A methionine at the start of a helix, next to a glycine-containing loop and followed closely by lysines, is the most distinctive residue of this site on a dinitrogenase iron-molybdenum cofactor biosynthesis protein from Bacteroidota. The binder was an antibody Fv. Nothing was tested at the bench: all structures and changes in binding are computed predictions.

Target sequence, possibly a single domain: MIAITSTGNTLLAGIDKYFARCSYFLLFNETDGSHIFIENNCRTAKENAGLLAVDMLLKKGVRKVISGEFGMKVKSVLDEKKIQMILISDINKTINDIITLLKGK

Starting Fv: VH: EVQLQESGPSLVKPSQTLSLTCSVTGDSVKDDGWSWIRKFPGNKLEYMGYIDFEGDTDYHPSLKSRISITRDTSKNQYYLQLNSVTTEDTATYYCAREELDYWGQGTSVTVSS VL: DIVLTQSPATLSVTPGDSVSLSCRASQSVRNNLHWYQQKSHESPRLLIKYASTLQSGIPSRFSGSGSGTDFTLSINSVETEDFGMYFCQQYRNLRLTFGGGTKLEIK

A model of the two together, with the target as the first chain:
């Protein structure tokens, strides 16, 4: 399962720069190519939003995360849990562009 | 080129609040994470904490009750506030980018009556 | 906390000598171990990141090795500008710590 940070809940949305406070996650199933958007309820946490987001994604079986950026605390936790981090900083890429690349690999 | 510069008082009385400013050029405070580190007499370094690009903070456990790190992205600055200082807080204070790859020059702070 | 123990505390050498500085972690930090130099009246300068990656702009006489708990910073043919303090630093399990330092001084 791959999580992708998203600025919206459609495939035309862009990758979100924020990990912990992104608007949505797209959960992409590598096995069957299916996907689902989930609203990021960690976004408004007063503190530790990143740790809450990592815990939530781990419970959903996520082993790879794609985001525009990651903070140092989040990087440390993802590495400890052996979750792969992938940076995509191109603001012009849509979620659909990223899914297309994942499917073609 | 990323540059950081600390500013603030060099002398603070015990029980007062130490307030320091880090001014950043060559990078946007909004886009990165930023740290405070201090060096005590005797060359011991202590990582005090940081604020990440999302605005989340993390603090050294021994300081957690009295430290605050904040930022003003419109001024391209971030700040240290350390409450209830004692002479044991006498140190050189550094600001640094989160990866600790760029450091300010450091500012010497003495806590004394 | 993960304690980083640096040895020796002081190392006295003549320019041209090759030296090794040790950093030992109280538990595994994998490769999340970094090396800094601090000369008198200067800020710390990053030398080596992730145990062995040389930071841009750092002379190739500096190198790092090790993983897990035992790490080494090596300086081939010490130059006069290399004298000063050397610190190791780790960031694992949300606990960023520095070692106590090694002073490299002229013999």
């Amino acid at each position: 399962m791959i999580a992708i940070t998203s600025t919206g809940n459609t495939l035309l949305a862009g990758i979100d720069k924020y990990f912990a406070r992104c608007s949505y996650f797209l959960l992409f199933n590598e096995t069957d190519g299916s996907h689902i958007f989930i609203e990021n309820n960690c976004r408004t946490a007063k503190e530790n939003a990143g740790l809450l987001a990592v815990d939530m994604l781990l419970k959903k079986g996520v082993r790879k995360v794609i985001s525009g950026e990651f903070g140092m605390k989040v990087k440390s936790v993802l590495d400890e849990k052996k979750i792969q981090m992938i940076l995509i900083s191109d603001i012009n890429k849509t979620i659909n562009d990223i899914i297309t690349l994942l499917k073609g690999k | 080129e990323v540059q950081l510069q600390e500013s603030g008082p060099s002398l603070v009385k015990p029980s007062q609040t130490l307030s320091l400013t880090c001014s950043v050029t060559g990078d946007s405070v909004k886009d990165d994470g930023w740290s405070w580190i201090r060096k005590f007499p005797g060359n011991k370094l202590e990582y005090m904490g940081y604020i990440d690009f999302e605005g989340d903070t993390d603090y050294h456990p021994s300081l957690k009750s009295r430290i605050s790190i904040t930022r003003d992205t419109s001024k391209n600055q971030y700040y240290l506030q350390l409450n209830s200082v004692t002479t044991e807080d006498t140190a050189t204070y550094y600001c640094a980018r989160e990866e600790l790859d760029y450091w300010g020059q450091g500012t010497s702070v003495t806590v004394s009556s | 906390d993960i304690v980083l123990t640096q040895s020796p505390a002081t190392l006295s050498v003549t320019p041209g000598d090759s030296v090794s500085l040790s950093c030992r972690a109280s538990q595994s930090v994998r490769n999340n171990l970094h090396w800094y130099q601090q000369k008198s009246h200067e800020s710390p300068r990053l030398l080596i990141k992730y145990a062995s990656t040389l930071q841009s702009g750092i002379p190739s006489r500096f190198s790092g090795s090790g993983s897990g708990t035992d790490f080494t910073l090596s300086i081939n043919s010490v130059e006069t500008e290399d004298f000063g303090m050397y610190f190791c630093q780790q960031y694992r399990n949300l606990r960023l710590t520095f070692g106590g330092g090694t002073k490299l001084e002229i013999k």

Numbering runs sequentially along each chain. Antibody residues are marked heavy-chain or light-chain, and unmarked contact partners belong to the target. The heavy chain faced the K17–R21 and E69–G71 loops, the light chain lay along the helix out to E80, and they met around M72 and K73. Each step was compared with the parent sequence, the best design up to that point.

## Step 1: Heavy-chain K30R and light-chain L94V

Heavy-chain K30, in CDR-H1, only grazed K17, while light-chain L94, in CDR-L3, packed against L51, K73 and V77. The double mutant was predicted to bind more weakly and was dropped.

The arginine put a positive charge near K17, and the valine just brushed S76. Repulsion or lost packing could have outweighed a new hydrogen bond from heavy-chain D56 to the A49 backbone, but the mutations were not separated.

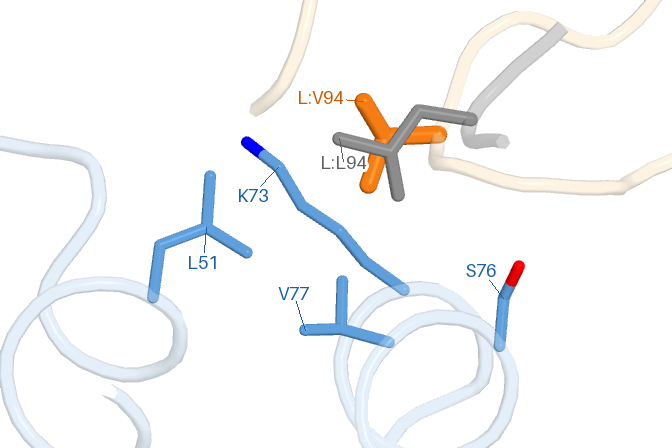
Light-chain L94V with target L51, K73, S76 and V77, showing the old side chain in gray, the new in orange and the target in blue. Dashes in these pictures mark polar contacts in a single prediction; the discussion ignores those that don't recur across predictions.

## Step 2: Light-chain R92W and L94V

Light-chain R92, also in CDR-L3, lay against E80 and formed a salt bridge with it, and light-chain L94 touched L51, K73 and V77. This variant was expected to be a much weaker binder, so the parent sequence stayed.

It could not be placed confidently on the target. Tryptophan is bulky and cannot pair charges with E80, though the valine may share the blame.

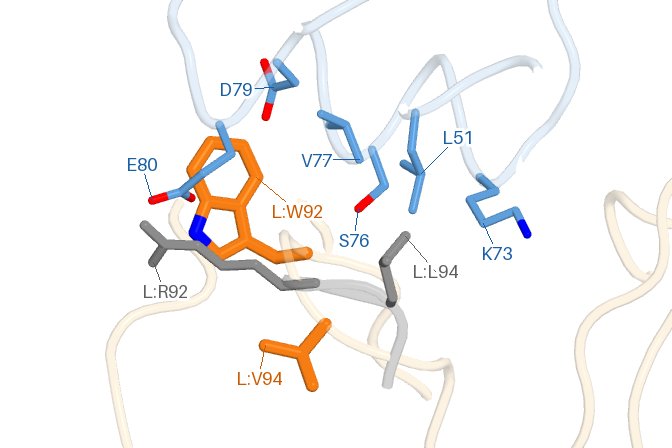
Light-chain L94V and R92W, laid onto the earlier pose, with target L51, K73, S76, V77, D79 and E80.

## Step 3: Heavy-chain K30P and F53Y

Heavy-chain K30 had only its slight contact with K17. Heavy-chain F53, in CDR-H2, rested on K17, Y18, E69, F70 and G71. With both mutations the Fv was predicted to bind more tightly, and it became the parent sequence.

The tyrosine kept most of that packing and added hydrogen bonds to the backbone of K17, F19 and E69. The proline still hardly touched K17. A ring whose hydroxyl can engage loop backbone is an appealing explanation, but proline also removed a positive charge and may have stiffened CDR-H1.

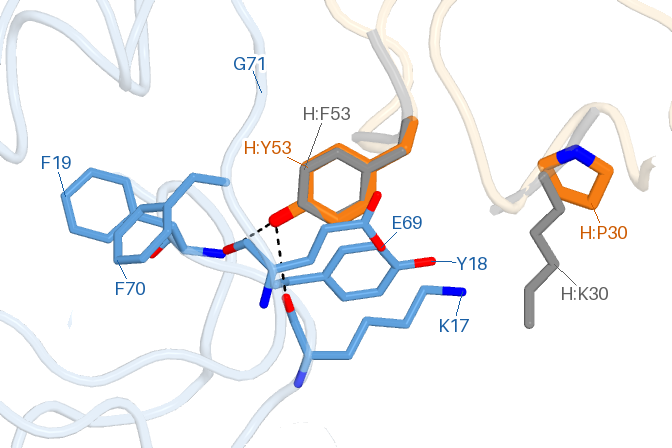
Heavy-chain F53Y and K30P with target K17, Y18, F19, E69, F70 and G71.

## Step 4: Light-chain R92Q

This mutation replaced the arginine paired with E80. Weaker binding was predicted, and it was not kept.

The glutamine's only contact was a backbone hydrogen bond to S76. A neutral amide probably suits this acidic stretch of helix less well than a positive group.

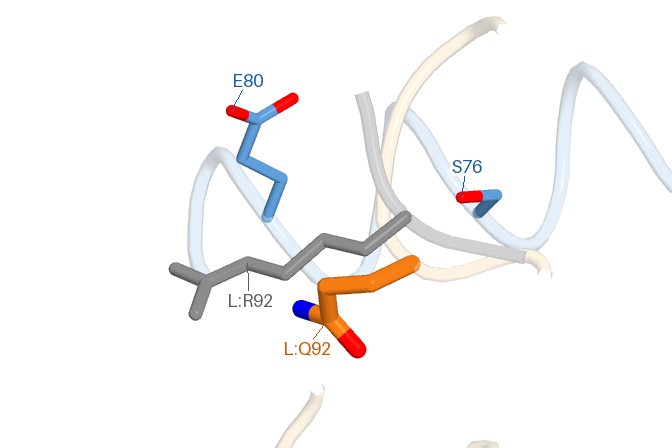
Light-chain R92Q with target S76 and E80.

## Step 5: Heavy-chain Y53K

Heavy-chain Y53 bridged the target loops, packing on Y18 and E69–G71 and hydrogen-bonding to backbone. The lysine variant was expected to be a far weaker binder and was discarded.

No reliable pose emerged. Lysine might seem a partner for E69, but it has no flat ring for packing and would bring its charge near K17.

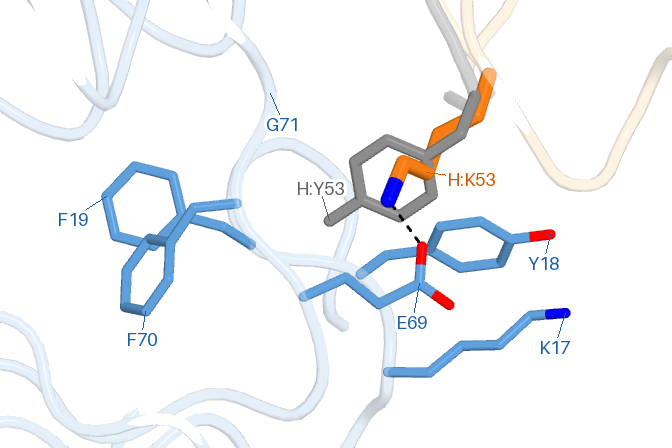
Heavy-chain Y53K with target K17, Y18, F19, E69, F70 and G71.

## Step 6: Heavy-chain Y50K

Heavy-chain Y50, in CDR-H2, packed against M72 and K73. The mutant was predicted to bind more weakly, leaving the parent sequence in place.

Lysine made little contact with either residue, and heavy-chain E98 lost its hydrogen bond to the M72 backbone. A positive charge beside K73 was probably unfavorable and may have disturbed that bond.

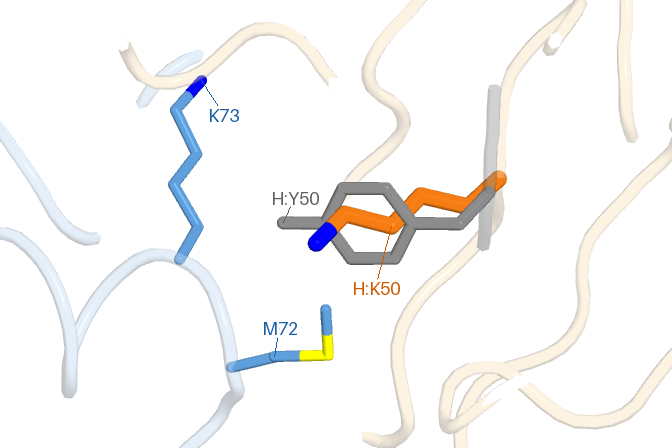
Heavy-chain Y50K with target M72 and K73.

## Step 7: Heavy-chain Y50H

The same tyrosine, lying on M72 and K73, became histidine. This design was expected to be a stronger binder and took over as the parent sequence.

Histidine also only skimmed those residues, so direct contacts do not explain the gain. Perhaps a smaller, mostly neutral ring left room without lysine's charge penalty. The heavy-chain E98 hydrogen bond survived this time.

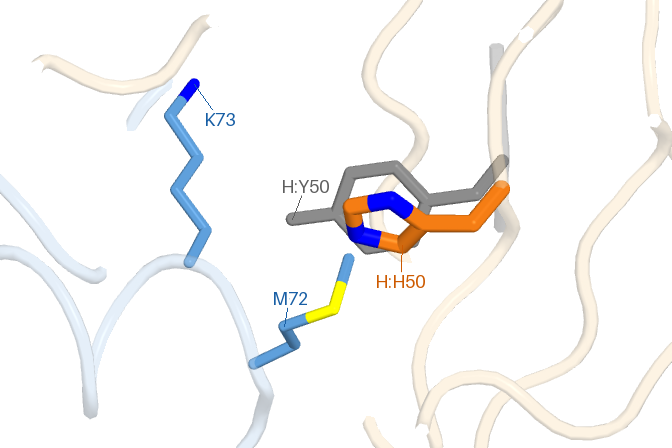
Heavy-chain Y50H with target M72 and K73.

## Step 8: Heavy-chain Y53M and light-chain Y91F

Heavy-chain Y53 packed and hydrogen-bonded across the target loops, and light-chain Y91, in CDR-L3, sat against M72 and S76. Predicted binding was much weaker, and neither mutation was carried forward.

The complex had no trustworthy arrangement. Both positions lost a hydroxyl and heavy-chain 53 also lost its ring, so this step alone could not locate the damage.

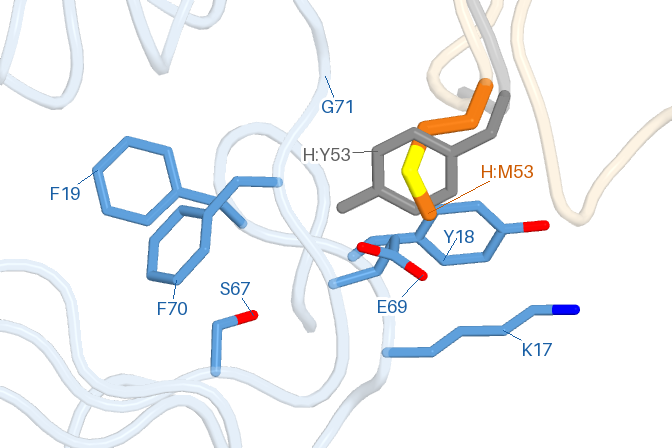
Heavy-chain Y53M with target K17, Y18, F19, S67, E69, F70 and G71.

## Step 9: Light-chain R30S

In the parent sequence, light-chain R30 of CDR-L1 formed a salt bridge with E80 but also came near the positive K82. The serine variant was predicted to bind about as tightly, and arginine was retained.

Serine made no lasting contact. The lost attraction and the lost repulsion may have roughly cancelled.

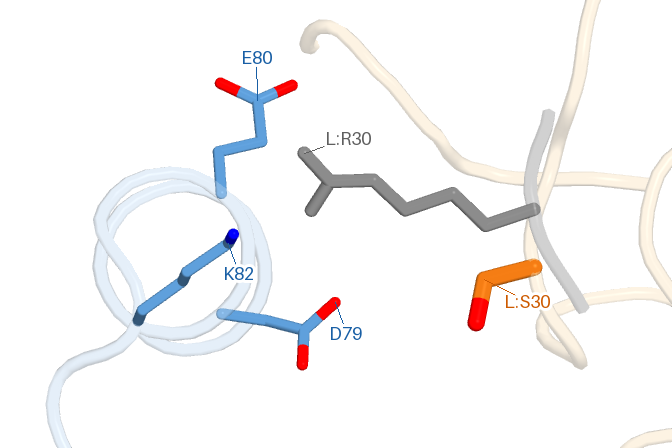
Light-chain R30S with target D79, E80 and K82.

## Step 10: Heavy-chain Y53M

Here the tyrosine spanning K17–F19 and E69–G71 was mutated on its own. The result was expected to be a much weaker binder and was set aside.

Again the pose was uncertain. This mutation was therefore sufficient for a loss like that in step 8, leaving the effect of light-chain Y91F unknown. Hydrophobicity alone apparently cannot replace the ring and its hydroxyl.

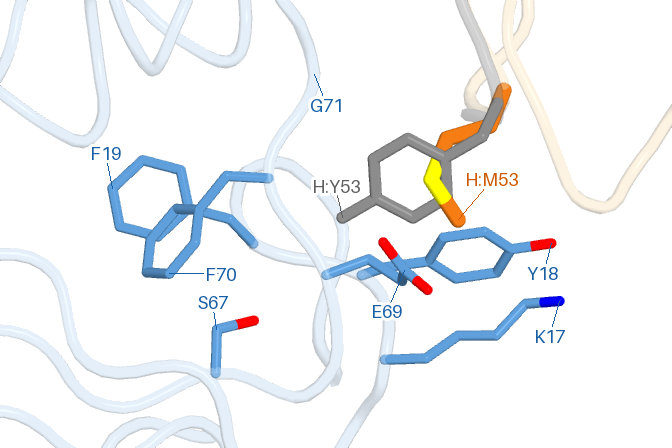
Heavy-chain Y53M with target K17, Y18, F19, S67, E69, F70 and G71.

## Step 11: Heavy-chain E54N

Heavy-chain E54, in CDR-H2, packed along Y18, F19 and A20 and hydrogen-bonded to the backbone of F19, A20 and R21. With asparagine, the Fv was predicted to bind far more weakly, so glutamate stayed.

No dependable binding geometry was found. Successive backbone NH groups can cradle a carboxylate, and a shorter, neutral amide probably lacked both the reach and the charge.

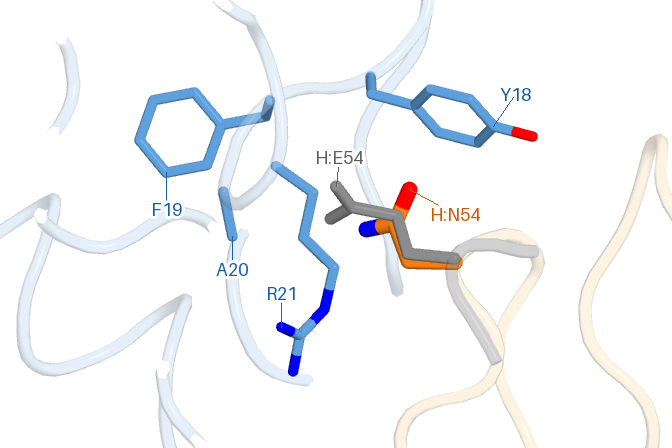
Heavy-chain E54N, laid onto the earlier pose, with target Y18, F19, A20 and R21.

## Step 12: Heavy-chain E99L

Heavy-chain E99, in CDR-H3, had no persistent target contact. Its leucine replacement was expected to be a weaker binder and was not adopted.

Leucine packed on M72, while heavy-chain E54 gained a backbone hydrogen bond to R21 and heavy-chain D56 bonded to the backbone of A49 and G50. These gains do not explain the result. Removing a negative charge from the lysine-rich surroundings may have cost more.

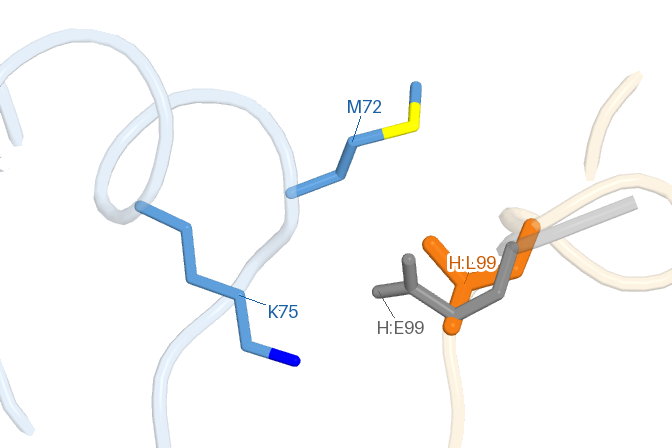
Heavy-chain E99L with target M72 and K75.

## Step 13: Light-chain R92K

The arginine bridging to E80 was exchanged for lysine. Predicted binding was essentially unchanged, and the parent sequence stood.

Lysine held no stable contact. Taken with the glutamine result, this suggests that a positive charge near the acidic helix mattered more than the specific salt bridge.

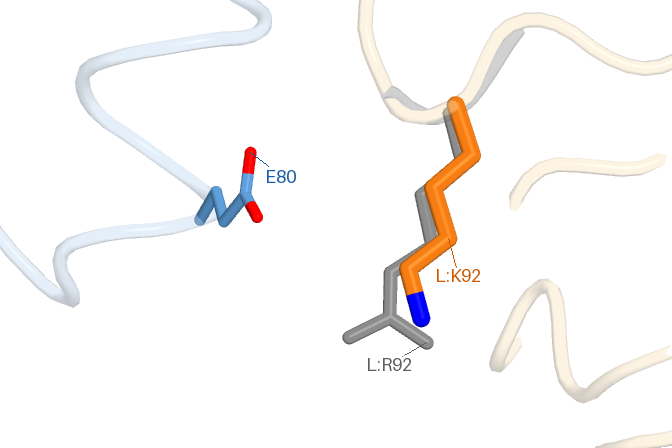
Light-chain R92K with target E80.

## Step 14: Heavy-chain D56H

Heavy-chain D56, in CDR-H2, formed a salt bridge with R21. The histidine variant was predicted to bind much more weakly and was dropped.

Histidine packed on R21 and A49 without pairing charges. Heavy-chain R71 now sat near the like-charged R21, and light-chain L94 lost contact with K73. New backbone hydrogen bonds, from heavy-chain E54 to R21 and light-chain Y91 to S76, evidently did not compensate.

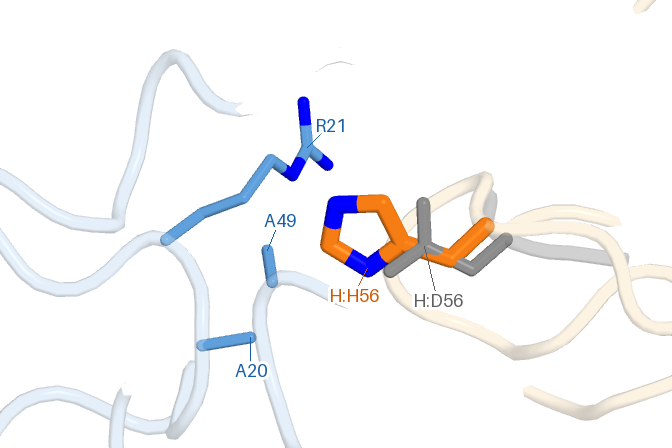
Heavy-chain D56H with target A20, R21 and A49.

## Step 15: Heavy-chain D56S

The aspartate paired with R21 was changed to serine. This Fv was expected to be a weaker binder, and aspartate remained.

Serine hydrogen-bonded to R21, and light-chain R30 gained a bond to the D79 backbone. The loss was milder than with histidine, suggesting that a small polar group can partly stand in for the acid.

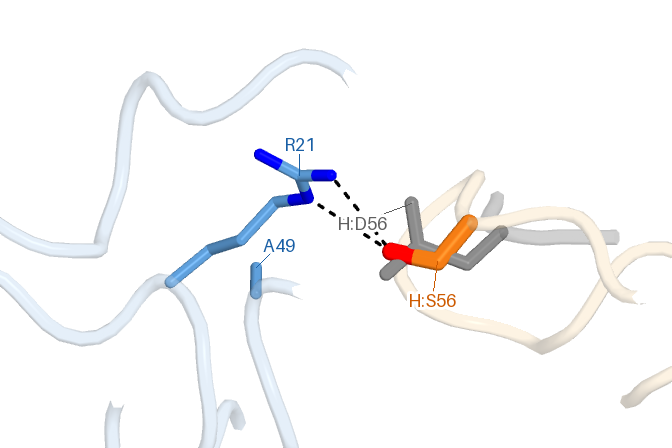
Heavy-chain D56S with target R21 and A49.

## Step 16: Light-chain L94G

This mutation removed the leucine side chain that packed against L51, K73 and V77. The design was predicted to bind much more tightly and became the new parent sequence.

Glycine made a backbone hydrogen bond to S76. Heavy-chain E54 gained packing on R21, and heavy-chain E99 on M72. Removing the side chain may have let the Fv settle closer, or allowed a CDR-L3 conformation that leucine and valine disfavor.

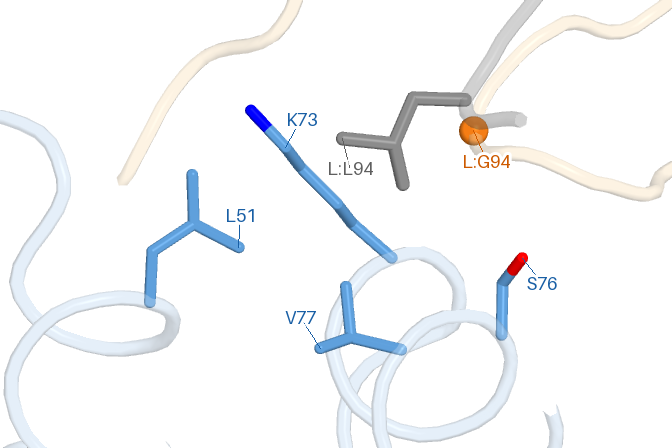
Light-chain L94G with target L51, K73, S76 and V77.

## Step 17: Light-chain Y91A

Light-chain Y91 now packed against M72, K73 and S76. The alanine mutant was expected to be a far weaker binder and was discarded.

Alanine offered only a backbone hydrogen bond to S76, and heavy-chain E99 lost a salt bridge it had been making with K75. The ring probably both covered the helix and supported the neighboring CDR-H3.

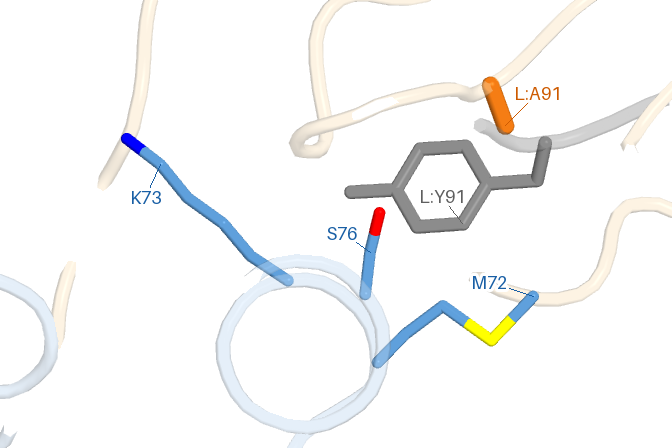
Light-chain Y91A with target M72, K73 and S76.

## Step 18: Light-chain G94S

Light-chain G94 contacted S76 through its backbone. Serine there was predicted to bind much more weakly, so glycine was kept.

Serine preserved that bond and packed on K73, but heavy-chain E99 lost its contacts with M72 and K75. Even a small side chain seems to have shifted the fit, consistent with a need for glycine's size or flexibility.

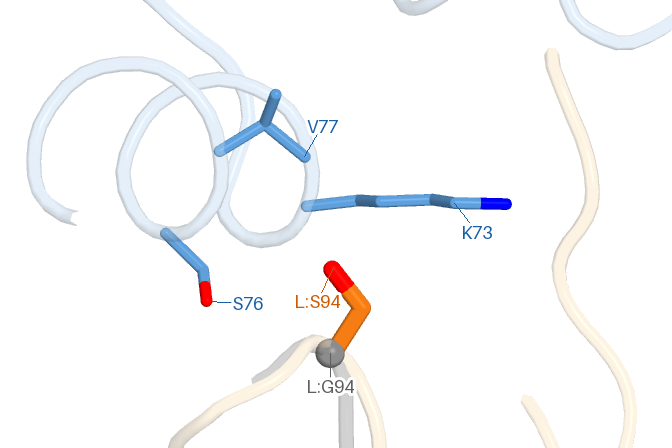
Light-chain G94S with target K73, S76 and V77.

## The resulting design

The best design came from step 16 and carried heavy-chain K30P, Y50H and F53Y with light-chain L94G. It was expected to be a much stronger binder than the starting Fv, and its interface was modelled with confidence.

Final Fv: VH: EVQLQESGPSLVKPSQTLSLTCSVTGDSVPDDGWSWIRKFPGNKLEYMGHIDYEGDTDYHPSLKSRISITRDTSKNQYYLQLNSVTTEDTATYYCAREELDYWGQGTSVTVSS VL: DIVLTQSPATLSVTPGDSVSLSCRASQSVRNNLHWYQQKSHESPRLLIKYASTLQSGIPSRFSGSGSGTDFTLSINSVETEDFGMYFCQQYRNGRLTFGGGTKLEIK

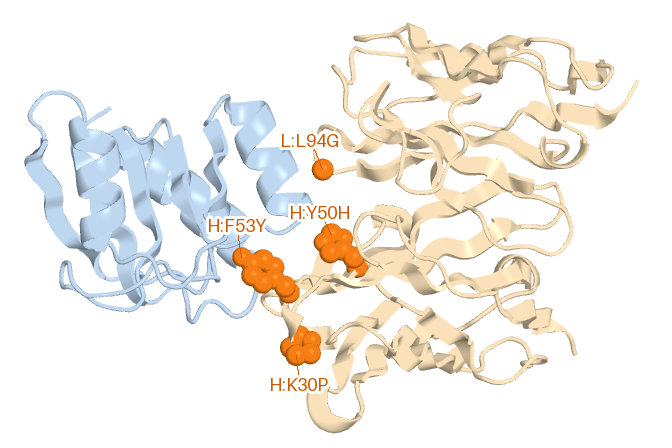
The whole final complex, with the target in pale blue, the binder in pale orange and side chains that differ from the start as orange spheres.

## What this target wants

At the target loops, the predictions favor CDR-H2 carrying an aromatic ring, preferably tyrosine, at heavy-chain 53, glutamate at heavy-chain 54 for the F19–R21 backbone, and aspartate at heavy-chain 56 for R21. Along the helix, they favor tyrosine at light-chain 91 over M72, K73 and S76, glycine at light-chain 94, histidine at heavy-chain 50 and glutamate at heavy-chain 99 near K75. Light-chain 92 appears to need a positive charge near E80, whereas light-chain 30 tolerated serine. Heavy-chain D31, D58 and E98 also contacted K17, K73 and M72, respectively, but were never varied.

The predictions argue against neutralizing the acids at heavy-chain 54, 56 and 99, putting lysine at heavy-chain 50, removing the rings at heavy-chain 53 or light-chain 91, and adding a side chain at light-chain 94, even one that makes extra contacts.